# Design review: a minibinder against a Shewanella DUF2057 family protein

The target is a DUF2057 family protein from Shewanella.

Target sequence: MKNIFTKKTHHILGITFVICSQLYIGTASATTLKTSENLSVVSVNGRSIPSYEKIEVSTEKALIELKYRDNFDTNADDSGNWVTSNSLYLILPFESHKKYELITPTINTEEKARDFIKAPTIQLLVNGHPTGEYKLESQSELFTRMLIGTL

Starting binder sequence: DEEREEMLEEIYELAEKADSYMFRELFALEMALEREEDEEGEETLEEKIEEVKESAIRVRAMMAFLEDAIEEIEEEEEREEEEEED

Predicted complex (target, then binder):
Amino acid sequence: MKNIFTKKTHHILGITFVICSQLYIGTASATTLKTSENLSVVSVNGRSIPSYEKIEVSTEKALIELKYRDNFDTNADDSGNWVTSNSLYLILPFESHKKYELITPTINTEEKARDFIKAPTIQLLVNGHPTGEYKLESQSELFTRMLIGTL
Amino acid sequence: DEEREEMLEEIYELAEKADSYMFRELFALEMALEREEDEEGEETLEEKIEEVKESAIRVRAMMAFLEDAIEEIEEEEEREEEEEED
């Protein structure tokens, strides 16, 4: 009788101590991903992301699905004012507790937007600092690279 | 003819869905392989990855064949329409 009661009491206390240690470590800021307004995150690692949700990345590497969409006043037709891409993909490594941001170049005309979609290149910021440029790829392009082993 | 073209397009759409599935599966398997610490587990995942890659190559070859077949039918239809307009 007393061994069972005593063991339960000590186990609960030990569990509490471990939980507090993990909570202390786990209160550090999460790794986040943001984009330019003309670029939206559709999914991360195949999980759809609602447009209203903050994007937190919990894996050390992620497959990011993006779409470009913007509106321009240069067209006489209302339906022609929007430029939208198909899904574009990027695989990125993510370090813990960092803020990642994907930035398009300045795109202020419909012509520039259509040119961008043909060969989309974005800038990556990590904690506000530029770290490089990356090509966004169609599913077919990225899958081809994965199949031939050049990631 | 138009019935054959529609059938080929339908098969192509199914192949595209299979291709998209294999794309996501390959990424998930490669992620799992990076986290795997057991040698038997690594070997099993490497085998699955190779199976997915082999299947994807075959599906993509079929898609290329279907694209060419559909294009040939469309070119034949365009030629026939141009002859009728003259």

Every structure and effect described here comes from computational prediction, not from measurement.

## Trial 1: Phe23 to Met

Replacing binder Phe23 with Met is computed to be neutral. From helix 1, the ring lies against target Leu63, Tyr89, Gln139, Leu142, Phe143 and Met146, and the flexible, nonpolar Met reaches all of these except Leu63. The hydrogen bond to target Gln139 passes from binder Ser20 to the backbone of binder Glu16. The starting design remains the parent, the best design so far.

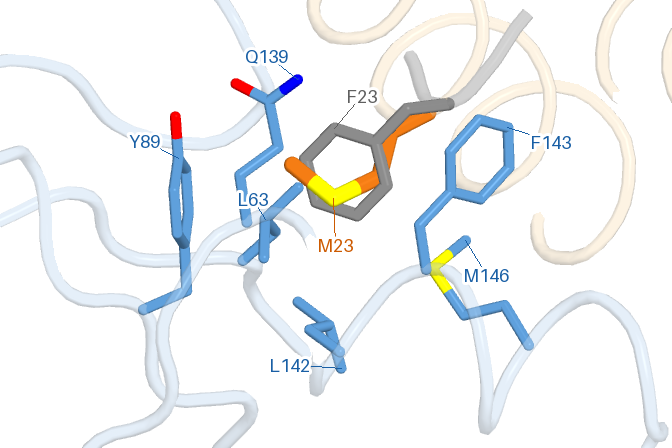
Binder Phe23 to Met, with the old side chain gray, the new one orange, and target Leu63, Tyr89, Gln139, Leu142, Phe143 and Met146 blue. Each close-up shows one of several predicted models, with close polar atoms joined by dashes; the text follows the consensus of the predictions, so the two can differ.

## Trial 2: Glu16 to Asn

Binder Glu16 to Asn, in helix 1, leaves the prediction essentially unchanged and is not kept. Neither residue holds a steady contact with the target, which probably explains why shortening the side chain and removing its charge matters so little.

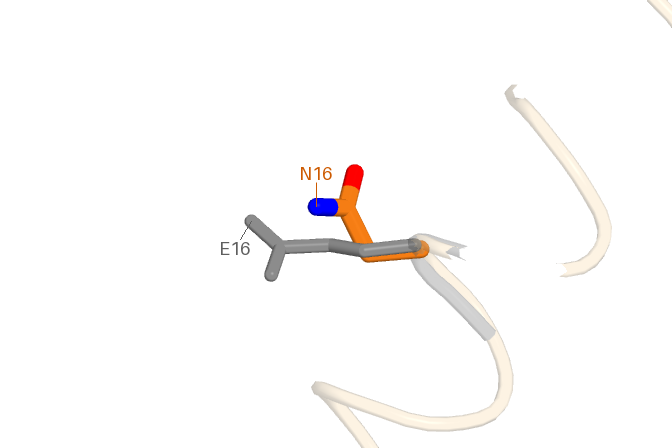
Binder Glu16 to Asn, with the old binder laid onto the new pose and no target residue near enough to draw.

## Trial 3: Arg60 to Gln

Changing binder Arg60 to Gln brings neither a predicted gain nor a loss. From helix 2, Arg hydrogen-bonds to target Thr144 and the Ser140 backbone and rests against Phe143 and Leu147. Gln only grazes the last two, and binder Met22 loses its contact with target Phe143. The contacts do not explain why this costs so little. The parent stands.

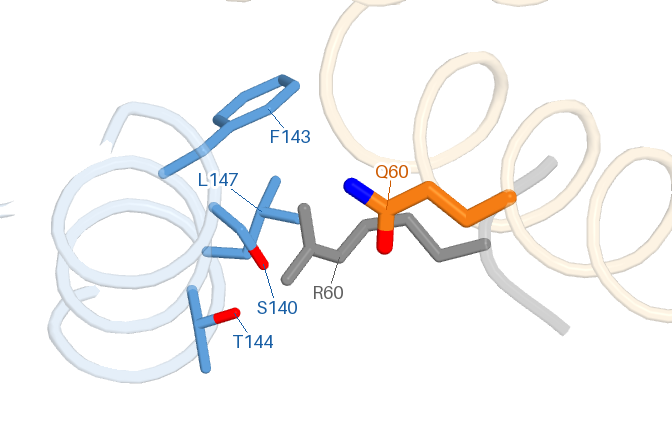
Binder Arg60 to Gln beside target Ser140, Phe143, Thr144 and Leu147.

## Trial 4: Phe27 to Tyr, Glu34 to Asp, Arg60 to Thr

Together, binder Phe27 to Tyr, Glu34 to Asp and Arg60 to Thr give a large predicted loss and are dropped. The variant cannot be placed reliably, so its contacts are unknown. In the parent's helix 1, Phe27 sits against target Lys61, Ala62, Leu63 and Ile91, and Glu34 forms a salt bridge with target Lys61. A hydroxyl in a largely nonpolar site, a shorter acid or reduced reach at position 60 could each contribute.

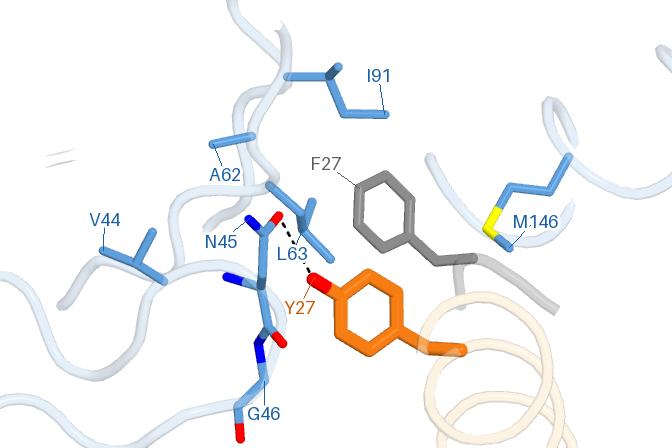
Binder Phe27 to Tyr among target Val44, Asn45, Gly46, Ala62, Leu63, Ile91 and Met146.

## Trial 5: Phe23 to Leu

Binder Phe23 to Leu is predicted to destabilize the complex strongly, so the parent stays. Leu still meets target Tyr89, Leu142, Phe143 and Met146 but gives up Leu63 and Gln139. The tolerated Met also loses target Leu63 and causes the same hydrogen-bond shift from binder Ser20 to Glu16. The likelier problem is therefore shape: the shorter, branched Leu may fill the space beside target Gln139 poorly.

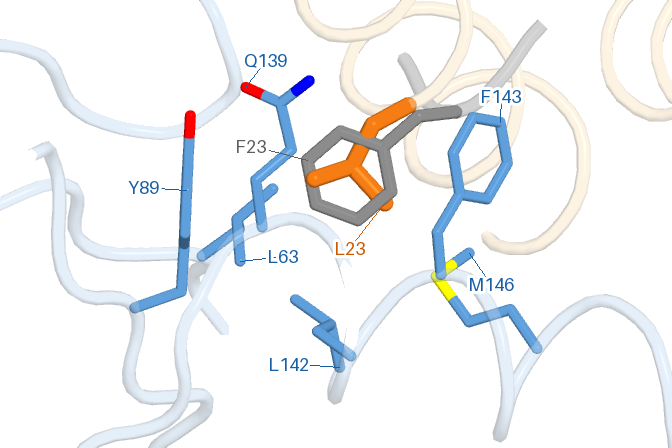
Binder Phe23 to Leu among target Leu63, Tyr89, Gln139, Leu142, Phe143 and Met146.

## Trial 6: Arg60 to Met

Replacing binder Arg60 with Met is computed to be unfavorable and is not kept. Met preserves the packing against target Phe143 and Leu147 but makes neither hydrogen bond, to Ser140 or Thr144. Gln loses those bonds in trial 3 without penalty, so the difference may lie in having a polar tip near this polar spot.

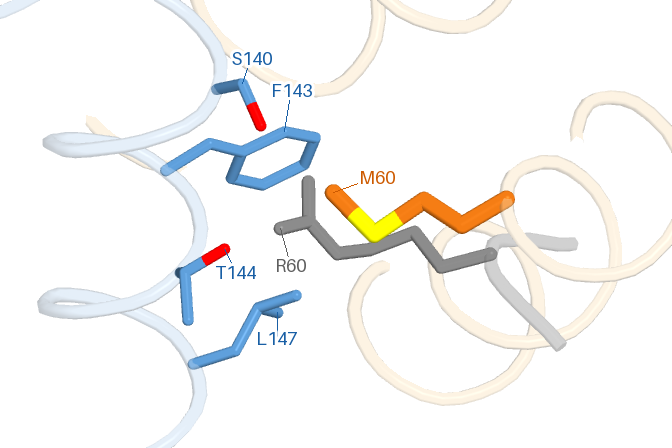
Binder Arg60 to Met beside target Ser140, Phe143, Thr144 and Leu147.

## Trial 7: Asp19 to Glu, Phe23 to Met, Ala56 to Gly

Combining binder Asp19 to Glu, Phe23 to Met and Ala56 to Gly yields a predicted gain, and this design becomes the parent. In helix 1, the longer Glu19 keeps its contact with target Phe143 and adds a hydrogen bond to Gln139. Met23 behaves as in trial 1, with the same hydrogen-bond shift to the binder's Glu16 backbone. In helix 2, Gly56 only brushes target Phe143 and Leu147, against which Ala packs.

Elsewhere, binder Glu30 picks up target Leu151, while binder Arg60 loses target Ser140 and Leu147. Met23 alone is neutral, which points to the other replacements or the combination, but none can be credited separately.

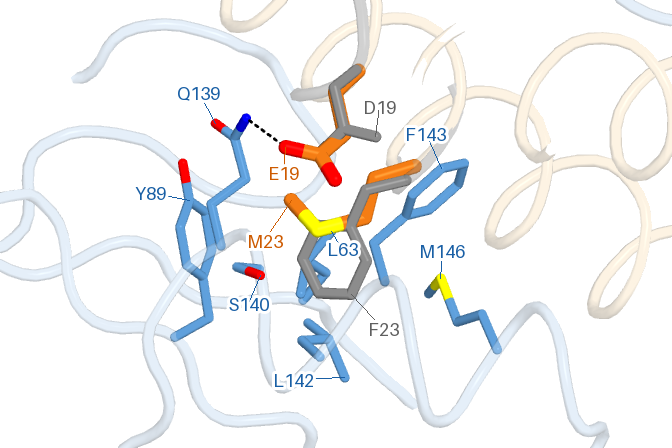
Binder Phe23 to Met and Asp19 to Glu near target Leu63, Tyr89, Gln139, Ser140 and Phe143, with the old binder laid onto the new pose.

## Trial 8: Phe27 to Leu

Binder Phe27 to Leu produces a predicted loss, and Phe stays. Leu holds on to target Lys61, Ala62 and Leu63 but falls short of Ile91 and Met146, both of which the ring touches in this parent. Binder Met23 gains target Leu63, apparently too little to compensate. The site seems to need the span of the larger side chain.

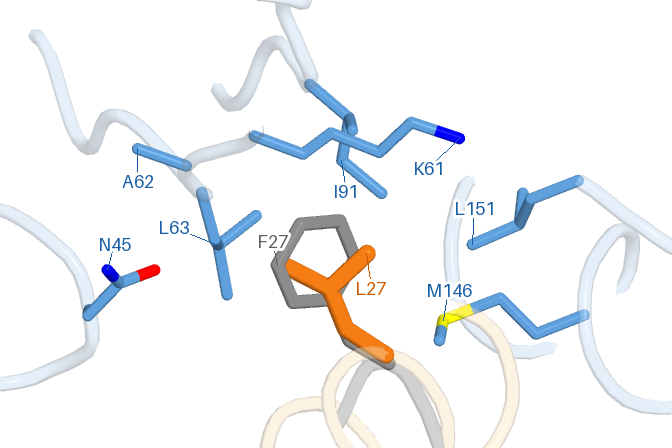
Binder Phe27 to Leu near target Lys61, Ala62, Leu63, Ile91 and Met146, with the old binder laid onto the new pose.

## Trial 9: Arg60 to Gln

On the current parent, binder Arg60 to Gln is predicted to stabilize the complex, and it is carried forward. Here Arg only touches target Phe143 and hydrogen-bonds to Thr144. Gln does both, and also recovers target Leu147 and the hydrogen bond to the Ser140 backbone.

The same replacement is neutral in trial 3, so its value depends on the background. Perhaps Gly56, one helical turn away, lets the shorter amide come close enough, though no variant isolates this.

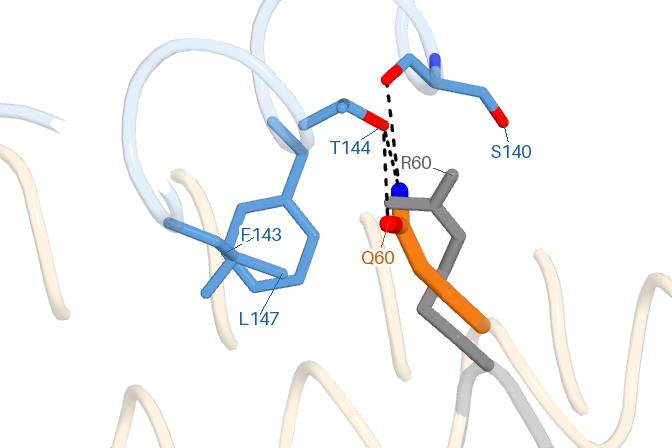
Binder Arg60 to Gln with target Ser140, Phe143, Thr144 and Leu147.

## Trial 10: Arg24 to Lys, Phe27 to Leu, Glu30 to Lys

Binder Arg24 to Lys, Phe27 to Leu and Glu30 to Lys, all in helix 1, are computed to be unfavorable as a set and are discarded. Lys24 stays against target Gly46 but lacks Arg's salt bridge to Glu65. Leu27 retains only target Leu63, losing Lys61, Ala62, Ile91 and Leu151. Lys30 trades target Leu151 for a hydrogen bond to the Met146 backbone, and binder Met31 leaves target Lys61. Given trial 8, Leu27 probably accounts for some of the loss.

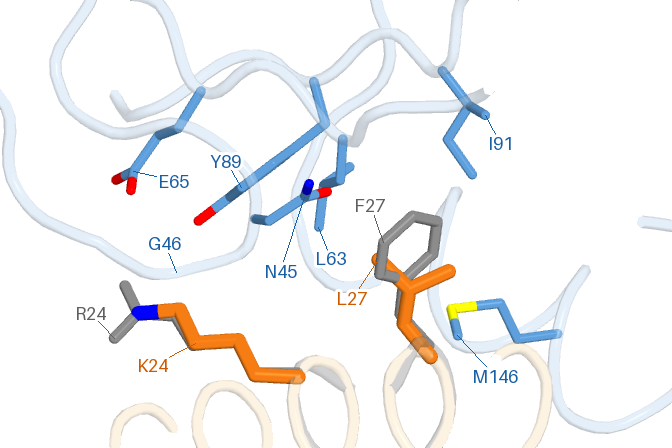
Binder Phe27 to Leu and Arg24 to Lys near target Gly46, Leu63, Glu65, Tyr89 and Ile91.

## Trial 11: Ile57 to Val

Binder Ile57 to Val makes no appreciable difference to the prediction, and the parent keeps Ile. Either side chain only skims target Leu147 from helix 2, so the extra carbon appears dispensable. Binder Gln60 adds packing against target Thr144 without evident benefit.

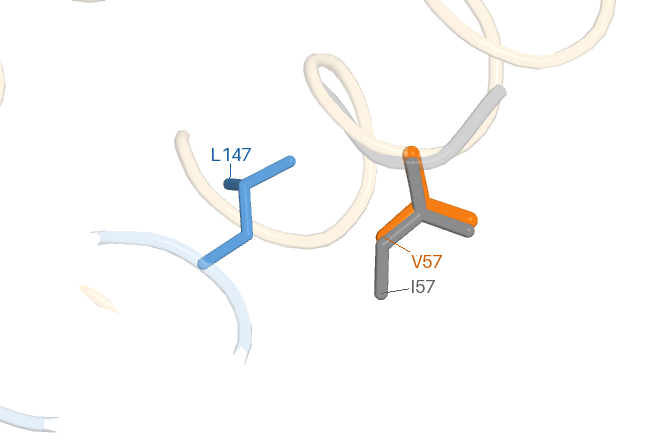
Binder Ile57 to Val beside target Leu147.

## Trial 12: Leu26 to Thr, Glu30 to Lys, Lys53 to Leu

With binder Leu26 to Thr, Glu30 to Lys and Lys53 to Leu, the result is a predicted loss, and none is kept. In helix 1, the smaller Thr26 retains target Met146 but loses Phe143, while Lys30 leaves target Leu151 and scarcely reaches Met146 and Thr150. In helix 2, Leu53 keeps target Leu147 and adds Phe143 and Thr150, but cannot make Lys's hydrogen bond to the Gly149 backbone.

Binder Ile57 gains target Leu147, whereas binder Gln60 loses target Ser140 and Leu147, and binder Met31 loses target Lys61. The new nonpolar packing seems not to repay these scattered losses.

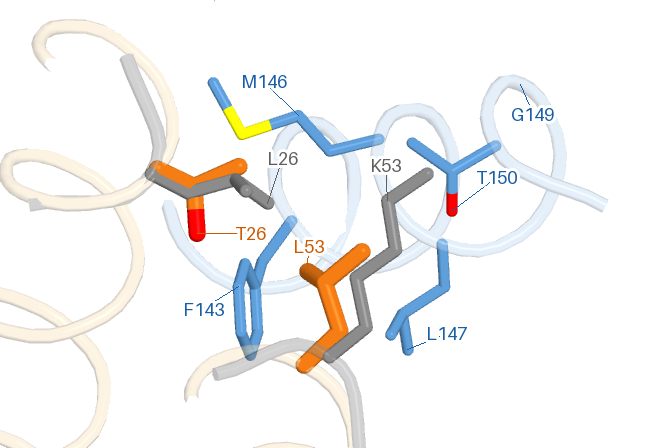
Binder Lys53 to Leu and Leu26 to Thr around target Phe143, Met146, Leu147, Gly149 and Thr150.

## Trial 13: Glu19 to Phe, Ser20 to Thr, Glu34 to Ser

Binder Glu19 to Phe, Ser20 to Thr and Glu34 to Ser are jointly computed to be highly unfavorable, leaving the parent in place. Phe19 lies against target Gln139 and Phe143 but cannot supply Glu's hydrogen bonds to Gln139 and Ser140. Ser34 gives up the salt bridge with target Lys61.

Thr20 gains a hydrogen bond to target Gln139, but binder Glu16, Met22 and Gln60 lose their respective links to target Gln139, Phe143 and Ser140. A thinner polar network plausibly explains the result, though no single replacement can be blamed.

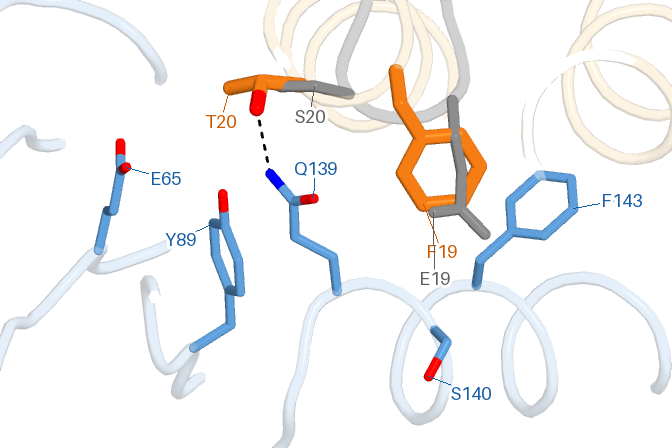
Binder Glu19 to Phe and Ser20 to Thr near target Glu65, Tyr89, Gln139, Ser140 and Phe143.

## Trial 14: Ser20 to Thr, Leu26 to Lys, Glu34 to Met

The set of binder Ser20 to Thr, Leu26 to Lys and Glu34 to Met is predicted to destabilize the complex severely and is dropped. No dependable model of the complex emerges. Judging from the parent, Lys26 would press a charge against nonpolar target Phe143 and Met146, and Met34 could not form the salt bridge with target Lys61. Both are plausible causes, and a contribution from Thr20 cannot be excluded.

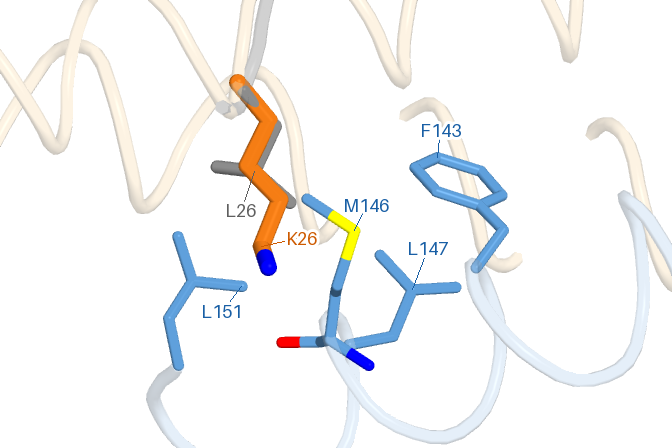
Binder Leu26 to Lys near target Phe143, Met146, Leu147 and Leu151, with the variant laid onto the parent's pose.

## Trial 15: Glu19 to Ser

Shortening binder Glu19 to Ser gives a predicted loss, so Glu stays. Ser still hydrogen-bonds to target Gln139 and touches Phe143, but it loses all contact with Ser140 and the packing against Gln139. Binder Ile57 gains target Leu147 without making up the difference. This single replacement suggests that position 19 benefits from Glu's reach, and possibly its charge.

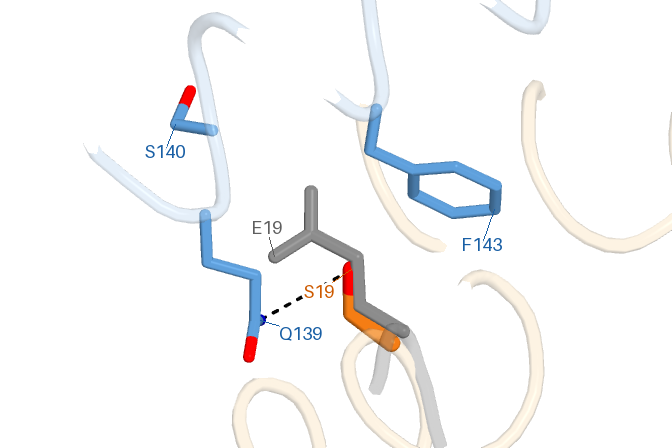
Binder Glu19 to Ser beside target Gln139, Ser140 and Phe143.

## Trial 16: Gly56 to Ile

Binder Gly56 to Ile causes a large predicted loss and is not kept. The variant's position on the target is too uncertain to give contacts. Ala at this site already packs against target Phe143 and Leu147, so the bulky, beta-branched Ile probably crowds them and keeps helix 2 from seating.

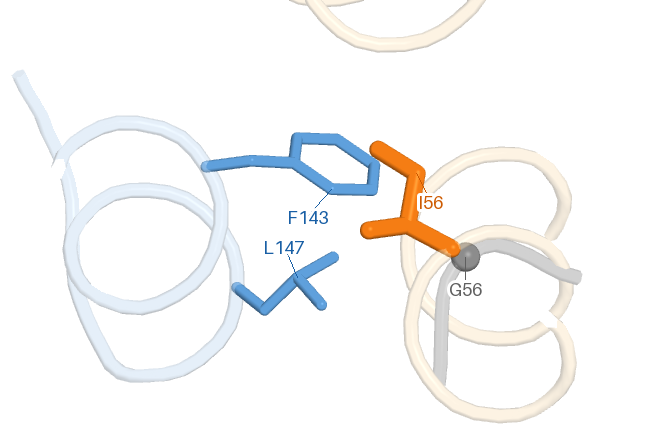
Binder Gly56 to Ile beside target Phe143 and Leu147, with the variant laid onto the parent's pose.

## Trial 17: Ala28 to Lys

Binder Ala28 to Lys is computed to be about level with the parent, which is retained. Neither residue has a lasting target contact from this helix 1 position, so the added length and charge presumably extend into solvent.

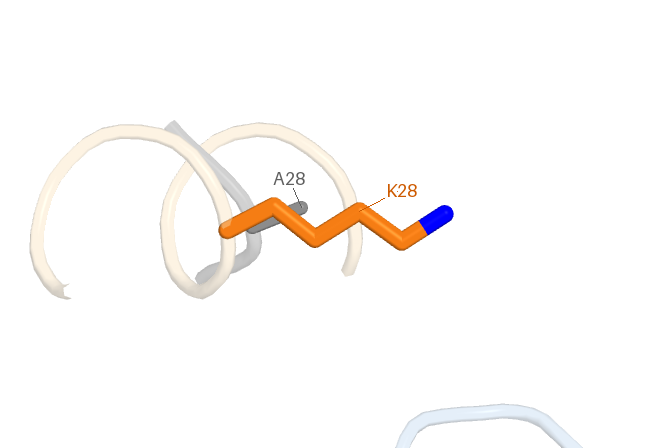
Binder Ala28 to Lys, with no target residue near enough to draw.

## Trial 18: Met22 to Leu

Exchanging binder Met22 for Leu has no clear predicted effect, and Met stays. Both lean on target Phe143 from helix 1, suggesting that this contact accepts nonpolar side chains of similar size but different shape.

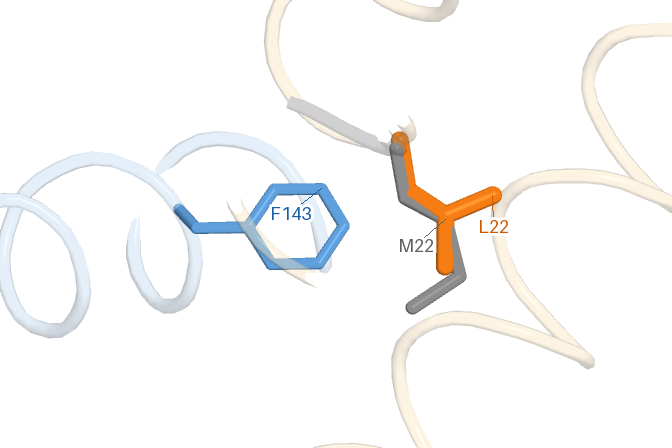
Binder Met22 to Leu beside target Phe143.

## The final design

The best design is the one from trial 9, carrying Asp19 to Glu, Phe23 to Met, Ala56 to Gly and Arg60 to Gln. It shows a large predicted gain over the start, and its interface is modelled with confidence.

Final binder sequence: DEEREEMLEEIYELAEKAESYMMRELFALEMALEREEDEEGEETLEEKIEEVKESGIRVQAMMAFLEDAIEEIEEEEEREEEEEED

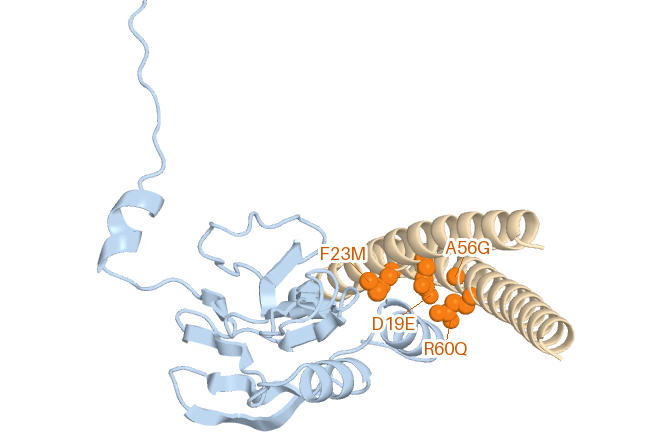
The final complex, with the target pale blue, the binder pale orange and the side chains that differ from the start as orange spheres.

## What this target wants from a binder

The predictions favor a nonpolar core on helix 1. Binder Met22, Met23 and Leu26 gather around target Phe143, with the latter two also covering Met146, while binder Phe27 spans target Lys61, Ala62, Leu63, Ile91 and Leu151. Position 23 takes Met or Phe, position 27 prefers Phe, and position 22 accepts Met or Leu. On helix 2, position 56 does best small, as Gly or Ala.

Around that core, they favor polar side chains with enough reach: binder Glu19 for target Gln139 and Ser140 and, once the trial 7 replacements are present, binder Gln60 for target Ser140 and Thr144. Binder Arg24, Glu34 and Lys53 pair with target Glu65, Lys61 and the Gly149 backbone respectively, though their individual worth is untested. Binder positions 16, 28 and 57 are indifferent to the replacements tried.

The predictions argue against Leu at binder position 23 or 27, Ser at 19, Met at 60 and bulk at 56. Polar residues at 26 and giving up Glu34 also look risky, but that evidence comes only from combined replacements.